Refining a three-helix minibinder against the heme carrier protein HutX

The target was HutX, a cytosolic heme utilization carrier protein from Gammaproteobacteria.

Target sequence: MASATHETVTDLEQVRQQLAQSADGILEDMARQARCSMRDIIHCLPRSLWTEVRGRHFINVMHSLSDWGDLVTVVHNQDVILEFKGPIPRGKTGHGFFNLHGGTGLSGHLRPERCAHIVFVRRPFMGMETASIQFFNETGECMFKVFLGRDEQRQLRRDQLDLFERLQKALLNLDQADQEACA

The binder was a 92-residue minibinder built mainly from helices.

Starting binder sequence: EPLDYDFLLELYRRIKRGLTPGDKPLEEIVTNMMARAAILLIRIELLEEEAADSDDDDDADELRREAAELRREAEAIAAEMEEYLRIVEARQ

Folding the sequences together gives this model.
């Protein structure tokens, strides 16, 4: 009992120290090795690299993303990594889902009520700068992620990065204002 | 008086201060309205910045027309929020 508790704390501290030295790497492997959630690993990143907002913003974030053009949508769980490169269609609620109807592009059915947290993340991956919006359920498991696209020089698209930064600021400020009103 | 994020945020705070635990459905509606309006303002600001930077007068005018349409939508949301504020404050 005491031995397992000590090892768990040490593992998270080791992950935090590793990510302070380099925020690159496969975060899913780190979560598996540390036996913690993906949200826990995201919170181990340096604080300047992530911004978390409430999952209540799910539908509005998805509607905003539908105006950003081509993105990379990733489902990464224990069993699959699926990637779709293209626009996120404007979705519509119905029958308990947020429904994406992209024709021959991205289609699907998402449960907004399952989303407890949304995290804006900027970090290197394989030596390249990335920016993503990641969606987490109540237990901190990643539901899916949306990565910004790149221009012809393989840099993050400036138009999308401007949208990313403004959206995270607006939603963070809204969540902070909500907490102040409750106090 | 131009609609901006700080105005919307203060309006949101005033409504929230007047809500009780029994007002959860209204709280959800107003929170969603605030988030929608904030997202519209982001789009408006970027369109207006792009229009100001454009060397083509026709492109700039088209961007400004799009921004104006979005601004009317955001103003409609703000007006609806002001009506909710009047309702909440009338209960005080």
């Amino acid at each position: 009992m005491a031995s397992a508790t000590h090892e768990t704390v040490t593992d998270l501290e080791q992950v935090r120290q590793q990510l302070a030295q380099s925020a690159d790497g496969i975060l899913e492997d780190m979560a598996r090795q540390a036996r913690c959630s993906m949200r826990d690993i995201i919170h181990c990143l340096p604080r300047s690299l992530w911004t978390e907002v409430r999952g209540r913003h799910f539908i509005n974030v998805m509607h905003s993303l539908s105006d950003w053009g081509d993105l990379v949508t990733v489902v990464h769980n224990q069993d699959v990594i699926l990637e779709f490169k293209g626009p996120i269609p404007r979705g519509k609620t119905g029958h308990g889902f947020f429904n994406l109807h992209g024709g021959t592009g991205l289609s699907g059915h998402l449960r907004p009520e399952r989303c407890a947290h949304i995290v804006f993340v900027r970090r290197p991956f394989m030596g390249m700068e990335t920016a993503s919006i990641q969606f987490f359920n109540e237990t901190g498991e990643c539901m899916f992620k949306v990565f910004l696209g790149r221009d012809e020089q393989r840099q993050l698209r400036r138009d999308q990065l401007d949208l990313f930064e403004r959206l995270q600021k607006a939603l963070l400020n809204l969540d902070q204002a909500d907490q102040e009103a409750c106090a | 008086e131009p609609l901006d994020y700080d105005f919307l945020l203060e309006l949101y705070r005033r409504i929230k201060r007047g809500l009780t635990p029994g007002d959860k459905p209204l709280e959800e509606i107003v929170t969603n309205m605030m988030a929608r309006a904030a997202i519209l303002l982001i789009r408006i600001e970027l369109l207006e910045e792009e229009a100001a930077d454009s060397d083509d007068d026709d492109d700039a005018d088209e961007l400004r027309r799009e921004a104006a349409e979005l601004r009317r939508e955001a103003e409609a949301i703000a007006a609806e929020m002001e009506e909710y504020l009047r309702i909440v404050e009338a209960r005080q």

In the starting design, the binder's first two helices lay against two stretches of target helix, one running from Arg56 to Asp67 and the other from Asp162 to Ala181. On binder helix 1, Tyr5 hydrogen-bonded to the backbone of target Ala170, Tyr12 packed on Leu174 and Asp178, and Lys16 formed a salt bridge with Asp178. On helix 2, Asn32 hydrogen-bonded to Asn60, Ile39 and Ile42 packed around Leu167, and Glu45 and Glu49 paired with Arg166. Everything below is computed, not measured: the structures are models, and each effect reflects how a structure prediction model judged the interface, with no assay behind it.

The first step tested the mutation Glu45→Arg. Glu45 sat on binder helix 2 and formed a salt bridge with target Arg166. The mutation was predicted to be highly damaging, so the starting design remained the best design so far. The model no longer placed the binder with confidence, leaving no new contacts to compare. The likely reason is charge: an arginine here would face another arginine.

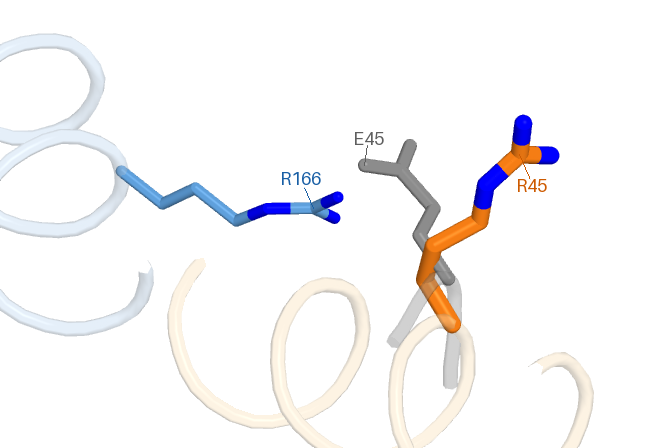
Glu45→Arg on binder helix 2, with target Arg166; the old side chain is gray, the new one orange and the target blue. Dashes in these pictures mark polar contacts in a single prediction; the text goes by what most predictions agree on, which may be fewer bonds.

The next step combined Tyr5→Phe + Met34→Ile + Ile42→Val. Tyr5 hydrogen-bonded to the backbone of Ala170 and packed on Ala170 and Asn173; Met34 packed on Leu174; Ile42 packed on Arg166 and Leu167. Together the mutations were predicted to be tolerated, with no real change, and were not carried forward. Phe5 kept the packing without the hydrogen bond, Ile34 still met Leu174, and Val42 kept only Arg166. Binder Arg43 also gained a salt bridge with Asp67, which may have helped offset the losses.

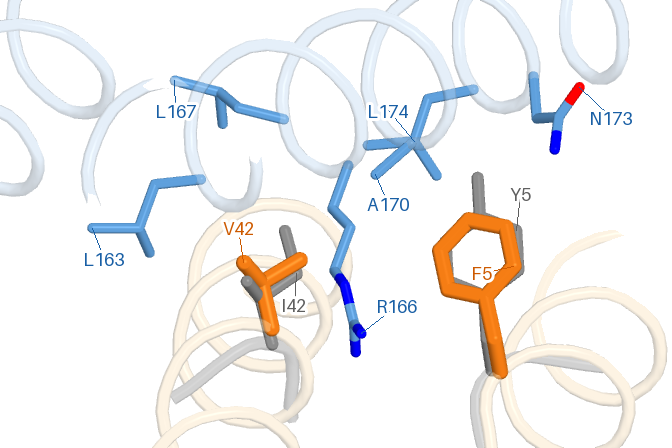
Tyr5→Phe and Ile42→Val, with target Arg166, Leu167, Ala170 and Asn173.

Arg43→Lys came next, again on the starting design. Arg43, on helix 2, made only slight contact with target Asp67. The predicted effect was strongly positive, and the mutation was carried forward. Lys43 formed a salt bridge with Asp67, and this opposite-charge pairing probably contributed. Arginine can make the same pairing, as the previous step showed, so charge alone does not explain the size of the gain.

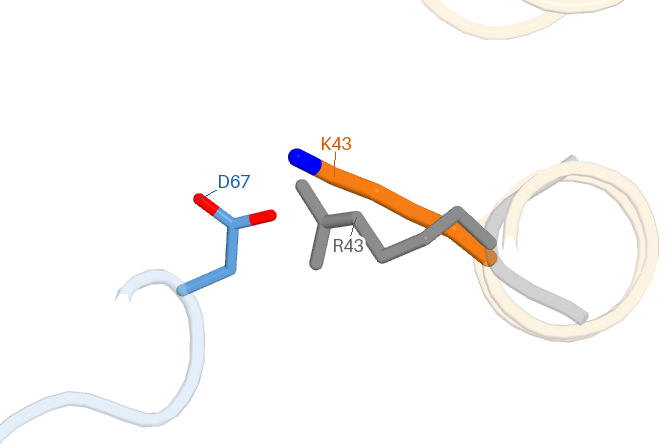
Arg43→Lys on binder helix 2, with target Asp67.

On this new background, Thr31→Val + Leu46→Lys were tried together. Thr31 packed on Arg56, while Leu46 packed on Asp162, Leu163 and Arg166. The pair was predicted to be neutral, and the best design so far stayed as it was. Val31 still packed on Arg56. Lys46 gained a salt bridge with Asp162 but also sat near the like charge of Arg166, so its attraction and repulsion may have roughly cancelled.

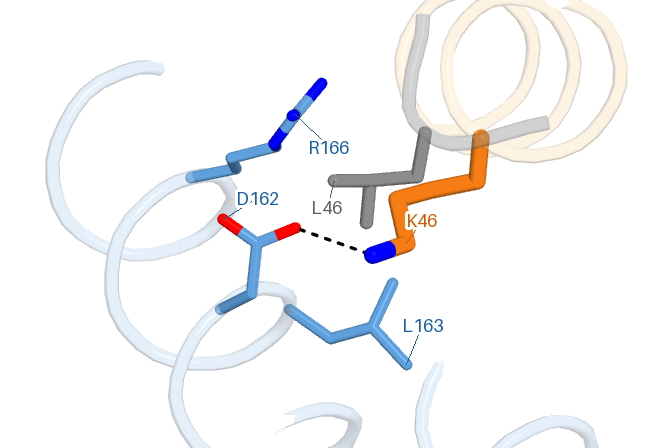
Leu46→Lys on binder helix 2, with target Asp162, Leu163 and Arg166.

The following step paired Ala35→Asp + Ile39→Pro, both in the middle of helix 2. Ala35 packed on Asn60, and Ile39 packed on Asn60, Ser64 and Leu167. The double mutant was expected to be a far weaker binder and was set aside. No confident placement remained to examine. Proline commonly disrupts a helix when placed within it, a plausible cause, though the pair was never separated and Asp35 may have contributed.

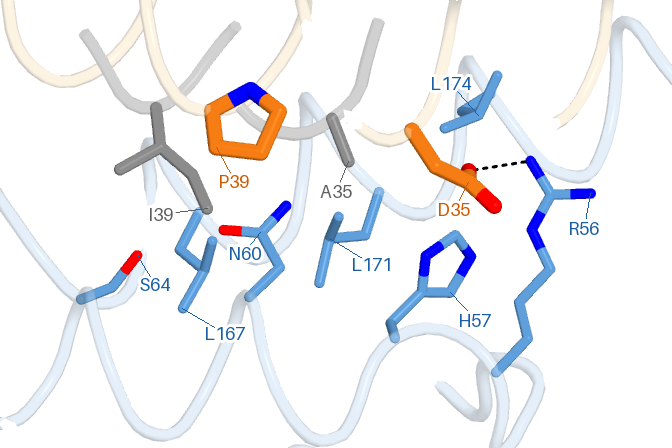
Ala35→Asp and Ile39→Pro on binder helix 2, with target Asn60, Ser64 and Leu167.

Position 46 was then revisited with Leu46→Val. As before, the leucine packed on Asp162, Leu163 and Arg166. This mutation was predicted to be advantageous and joined the best design so far. Yet Val46 touched the same three residues only lightly. The contacts therefore do not explain the gain; perhaps a smaller side chain simply fitted better.

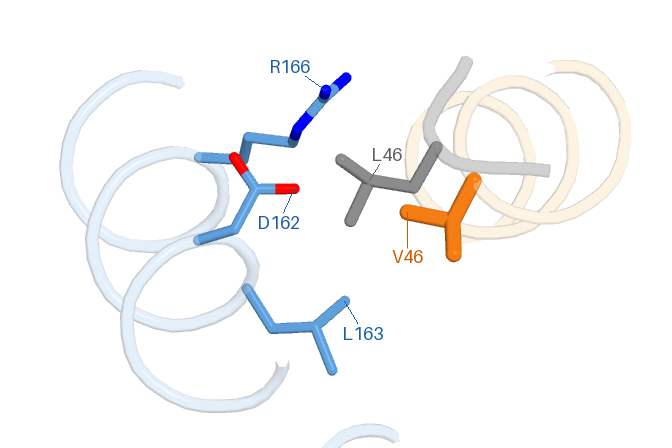
Leu46→Val on binder helix 2, with target Asp162, Leu163 and Arg166.

Ile42→Val, seen earlier in a combination, was now tested alone. Ile42 packed on Arg166 and Leu167. The predicted effect was strongly negative, and isoleucine was kept. Val42 packed on Leu163 and Arg166 but no longer on Leu167, and binder Tyr12 lost its packing on Asp178. The shorter side chain probably filled the site less well. Since valine had been tolerated here in the starting background, its cost seems to depend on the surrounding residues.

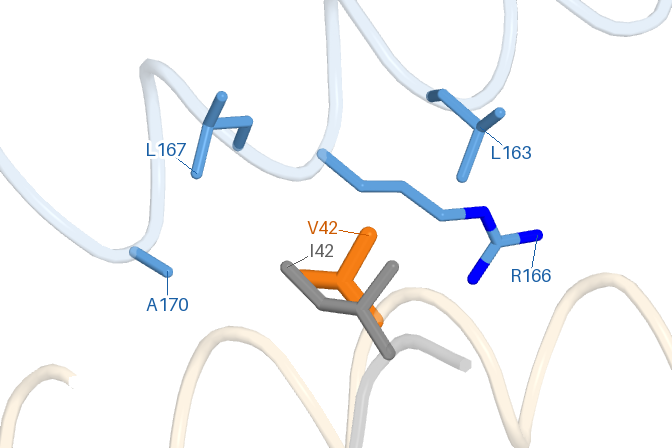
Ile42→Val on binder helix 2, with target Leu163, Arg166 and Leu167.

The next step joined Glu27→Asp + Glu83→Lys. Glu27, on helix 2, lay near the like charge of target Asp178; Glu83, on helix 3, had no steady contact with the target. The pair was predicted to be advantageous and was carried forward. Asp27 formed a salt bridge with Arg56 while remaining near Asp178, and Lys83 still touched nothing on the target. The new salt bridge is a reasonable explanation, but the two mutations were not tested apart.

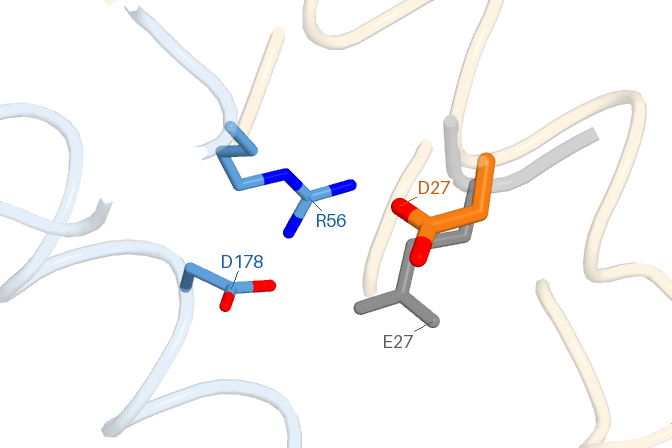
Glu27→Asp on binder helix 2, with target Arg56 and Asp178.

Position 45 returned with Glu45→Tyr, which replaced the residue forming a salt bridge with Arg166. The mutant was expected to be a weaker binder, and glutamate stayed. Tyr45 both packed on Arg166 and hydrogen-bonded to it, but binder Glu49 lost its own salt bridge with that arginine. Fewer negative charges facing Arg166 probably outweighed the new contacts.

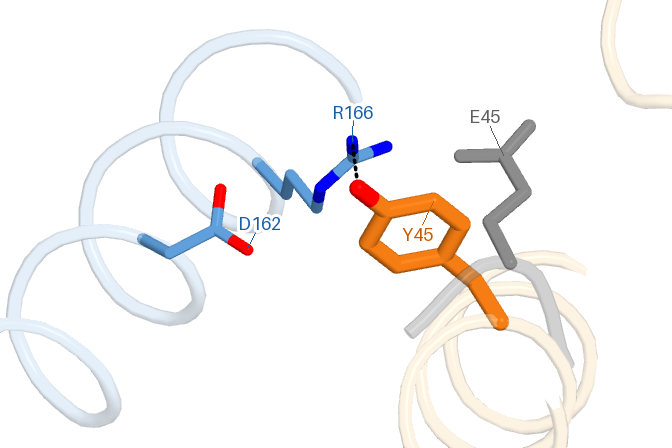
Glu45→Tyr on binder helix 2, with target Asp162 and Arg166.

Lys16→Leu turned attention to helix 1. Lys16 formed a salt bridge with Asp178, packed on Asp178 and Ala181, and lay near the like charge of Arg56. The change was predicted to be tolerated, making little difference, so lysine remained in the best design so far. Leu16 packed on Ala177, Asp178 and Ala181. Added nonpolar contact may have made up for the lost salt bridge.

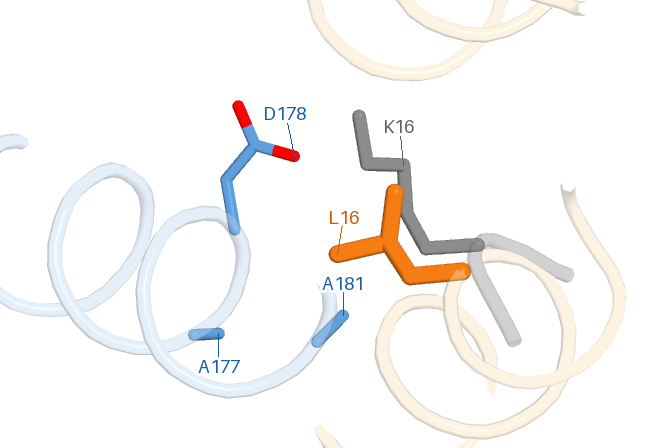
Lys16→Leu on binder helix 1, with target Ala177, Asp178 and Ala181.

A triple change followed: Lys16→Phe + Ala38→Val + Glu49→Leu. Lys16 held its salt bridge with Asp178, Ala38 only grazed Ala170, and Glu49 formed a salt bridge with Arg166 while lying near Asp162. The combination was predicted to be severely damaging and was not kept. With no confident placement, new contacts could not be read. Losing the negative charge of Glu49 opposite Arg166 may have hurt, but no single mutation can be blamed.

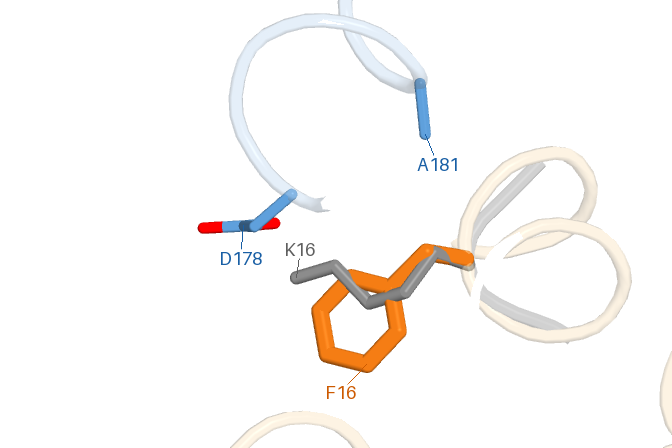
Lys16→Phe on binder helix 1, with target Asp178 and Ala181.

Tyr5→Phe + Thr31→Leu were tested next. Tyr5 hydrogen-bonded to the backbone of Ala170 and Leu174 and packed on Ala170 and Asn173; Thr31 packed on Arg56. The predicted effect was negative, and both original residues stayed. Phe5 kept its packing but lost the hydrogen bonds, whereas Leu31 reached both Arg56 and Leu174. The lost hydrogen bonds might have mattered, but this pair alone could not show which mutation was responsible.

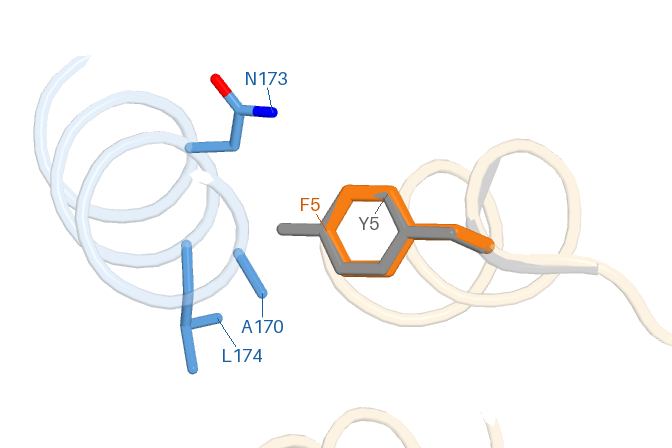
Tyr5→Phe on binder helix 1, with target Ala170, Asn173 and Leu174.

Another pair was Lys16→Arg + Met34→Leu. Lys16 made the contacts already described, and Met34 packed on Leu174. Together they were expected to make a much weaker binder, and neither was adopted. Arg16 kept the salt bridge with Asp178, and Leu34 still packed on Leu174, but Tyr5 lost packing on Asn173 and Tyr12 on Leu174. Bulkier arginine may have disturbed the neighboring tyrosines, although Leu34 could equally have done so.

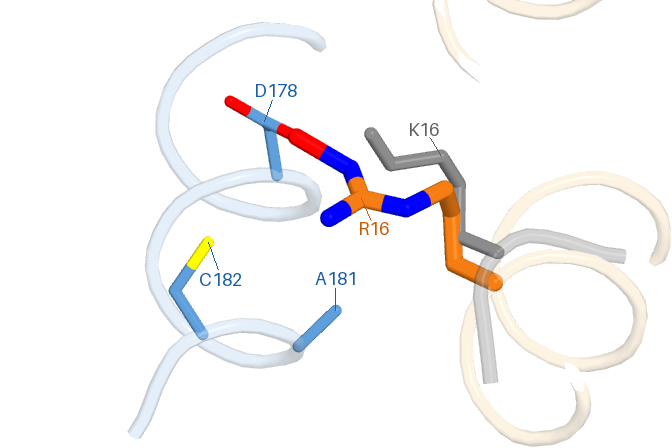
Lys16→Arg on binder helix 1, with target Asp178 and Ala181.

Thr31→Leu was then tried alone, replacing the threonine that packed on Arg56. By itself it was predicted to be damaging, and threonine was retained. Leu31 actually touched more of the target: Arg56, His57 and Leu174. Contact count therefore does not explain the loss. Because valine had been tolerated here alongside Lys46, leucine's greater size is a likelier problem than its lack of polarity.

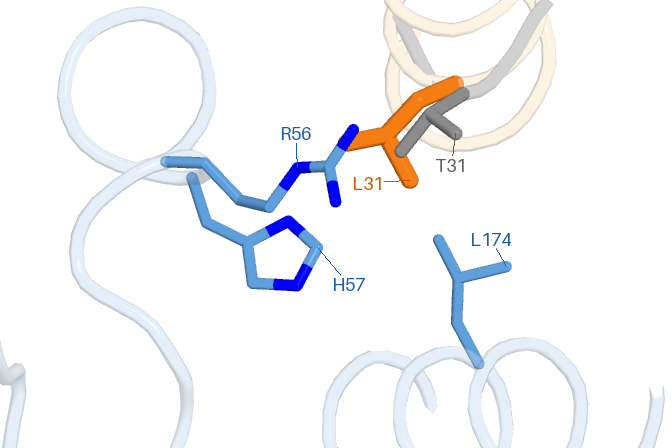
Thr31→Leu on binder helix 2, with target Arg56, His57 and Leu174.

The following step combined Tyr5→Phe + Lys16→Leu + Ala35→Val. Tyr5 hydrogen-bonded to the backbone of Ala170 and Leu174, Lys16 bridged to Asp178, and Ala35 packed on Asn60. The trio was predicted to be advantageous and became part of the best design so far. Phe5 and Leu16 kept their packing without the polar links, while Val35 packed on Asn60, Leu171 and Leu174. Greater nonpolar contact from Val35 is a plausible source of the gain, but it was not isolated.

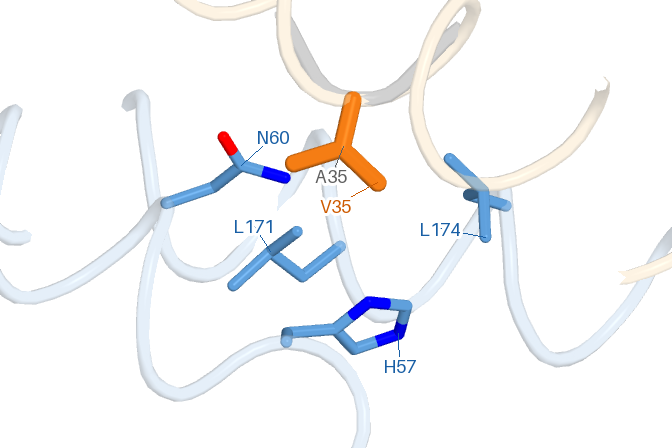
Ala35→Val on binder helix 2, with target Asn60, Leu171 and Leu174.

Asp27→Glu + Met34→Ala were made on that design. Asp27 formed a salt bridge with Arg56 and sat near Asp178; Met34 packed on Leu174. The pair was expected to be a stronger binder and was carried forward. Glu27 kept the salt bridge, and Ala34 barely met Leu174, but Phe5 and Leu9 now packed there. The smaller alanine may have made room for them, though the two mutations were not separated.

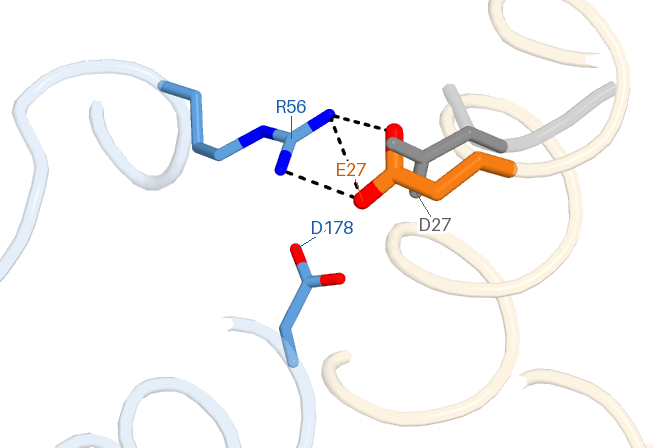
Asp27→Glu on binder helix 2, with target Arg56 and Asp178.

This was the best design overall, predicted to be far better than the start. It differed from the starting design by Tyr5→Phe, Lys16→Leu, Met34→Ala, Ala35→Val, Arg43→Lys, Leu46→Val and Glu83→Lys, with position 27 back to glutamate.

Final binder sequence: EPLDFDFLLELYRRILRGLTPGDKPLEEIVTNMAVRAAILLIKIEVLEEEAADSDDDDDADELRREAAELRREAEAIAAEMEKYLRIVEARQ

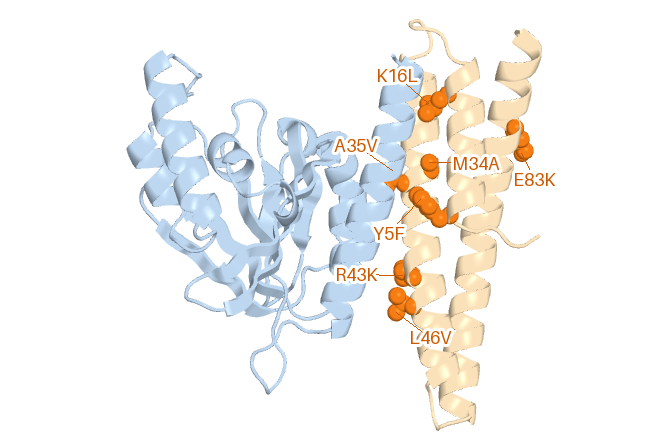
The whole final complex, with the target pale blue, the binder pale orange and the side chains that differ from the start shown as orange spheres.

Taken together, the predictions favor a binder that matches charge at the edges and packs nonpolar side chains between them. Target Arg166 wants acidic partners: glutamate at 45 outperformed both arginine and tyrosine, and Glu49 supports it, though its replacement was tested only in a combination. Lysine at 43 suits Asp67, and an acidic residue at 27 can pair with Arg56; aspartate and glutamate both did so. Around Asn173, Leu174 and Asp178, the final design used Phe5, Leu9, Tyr12 and Leu16, with Val35 reaching Asn60 and Leu171. Ile39 and Ile42 cover Leu167, and trimming Ile42 to valine was costly in the one test that isolated it. Asn32 hydrogen-bonds to Asn60 and was never varied. Small side chains look suitable at 46 and perhaps 34, while leucine is best avoided at 31. Also to be avoided are positive charge facing Arg166 and, more tentatively, proline within helix 2. More contacts did not always mean a better prediction.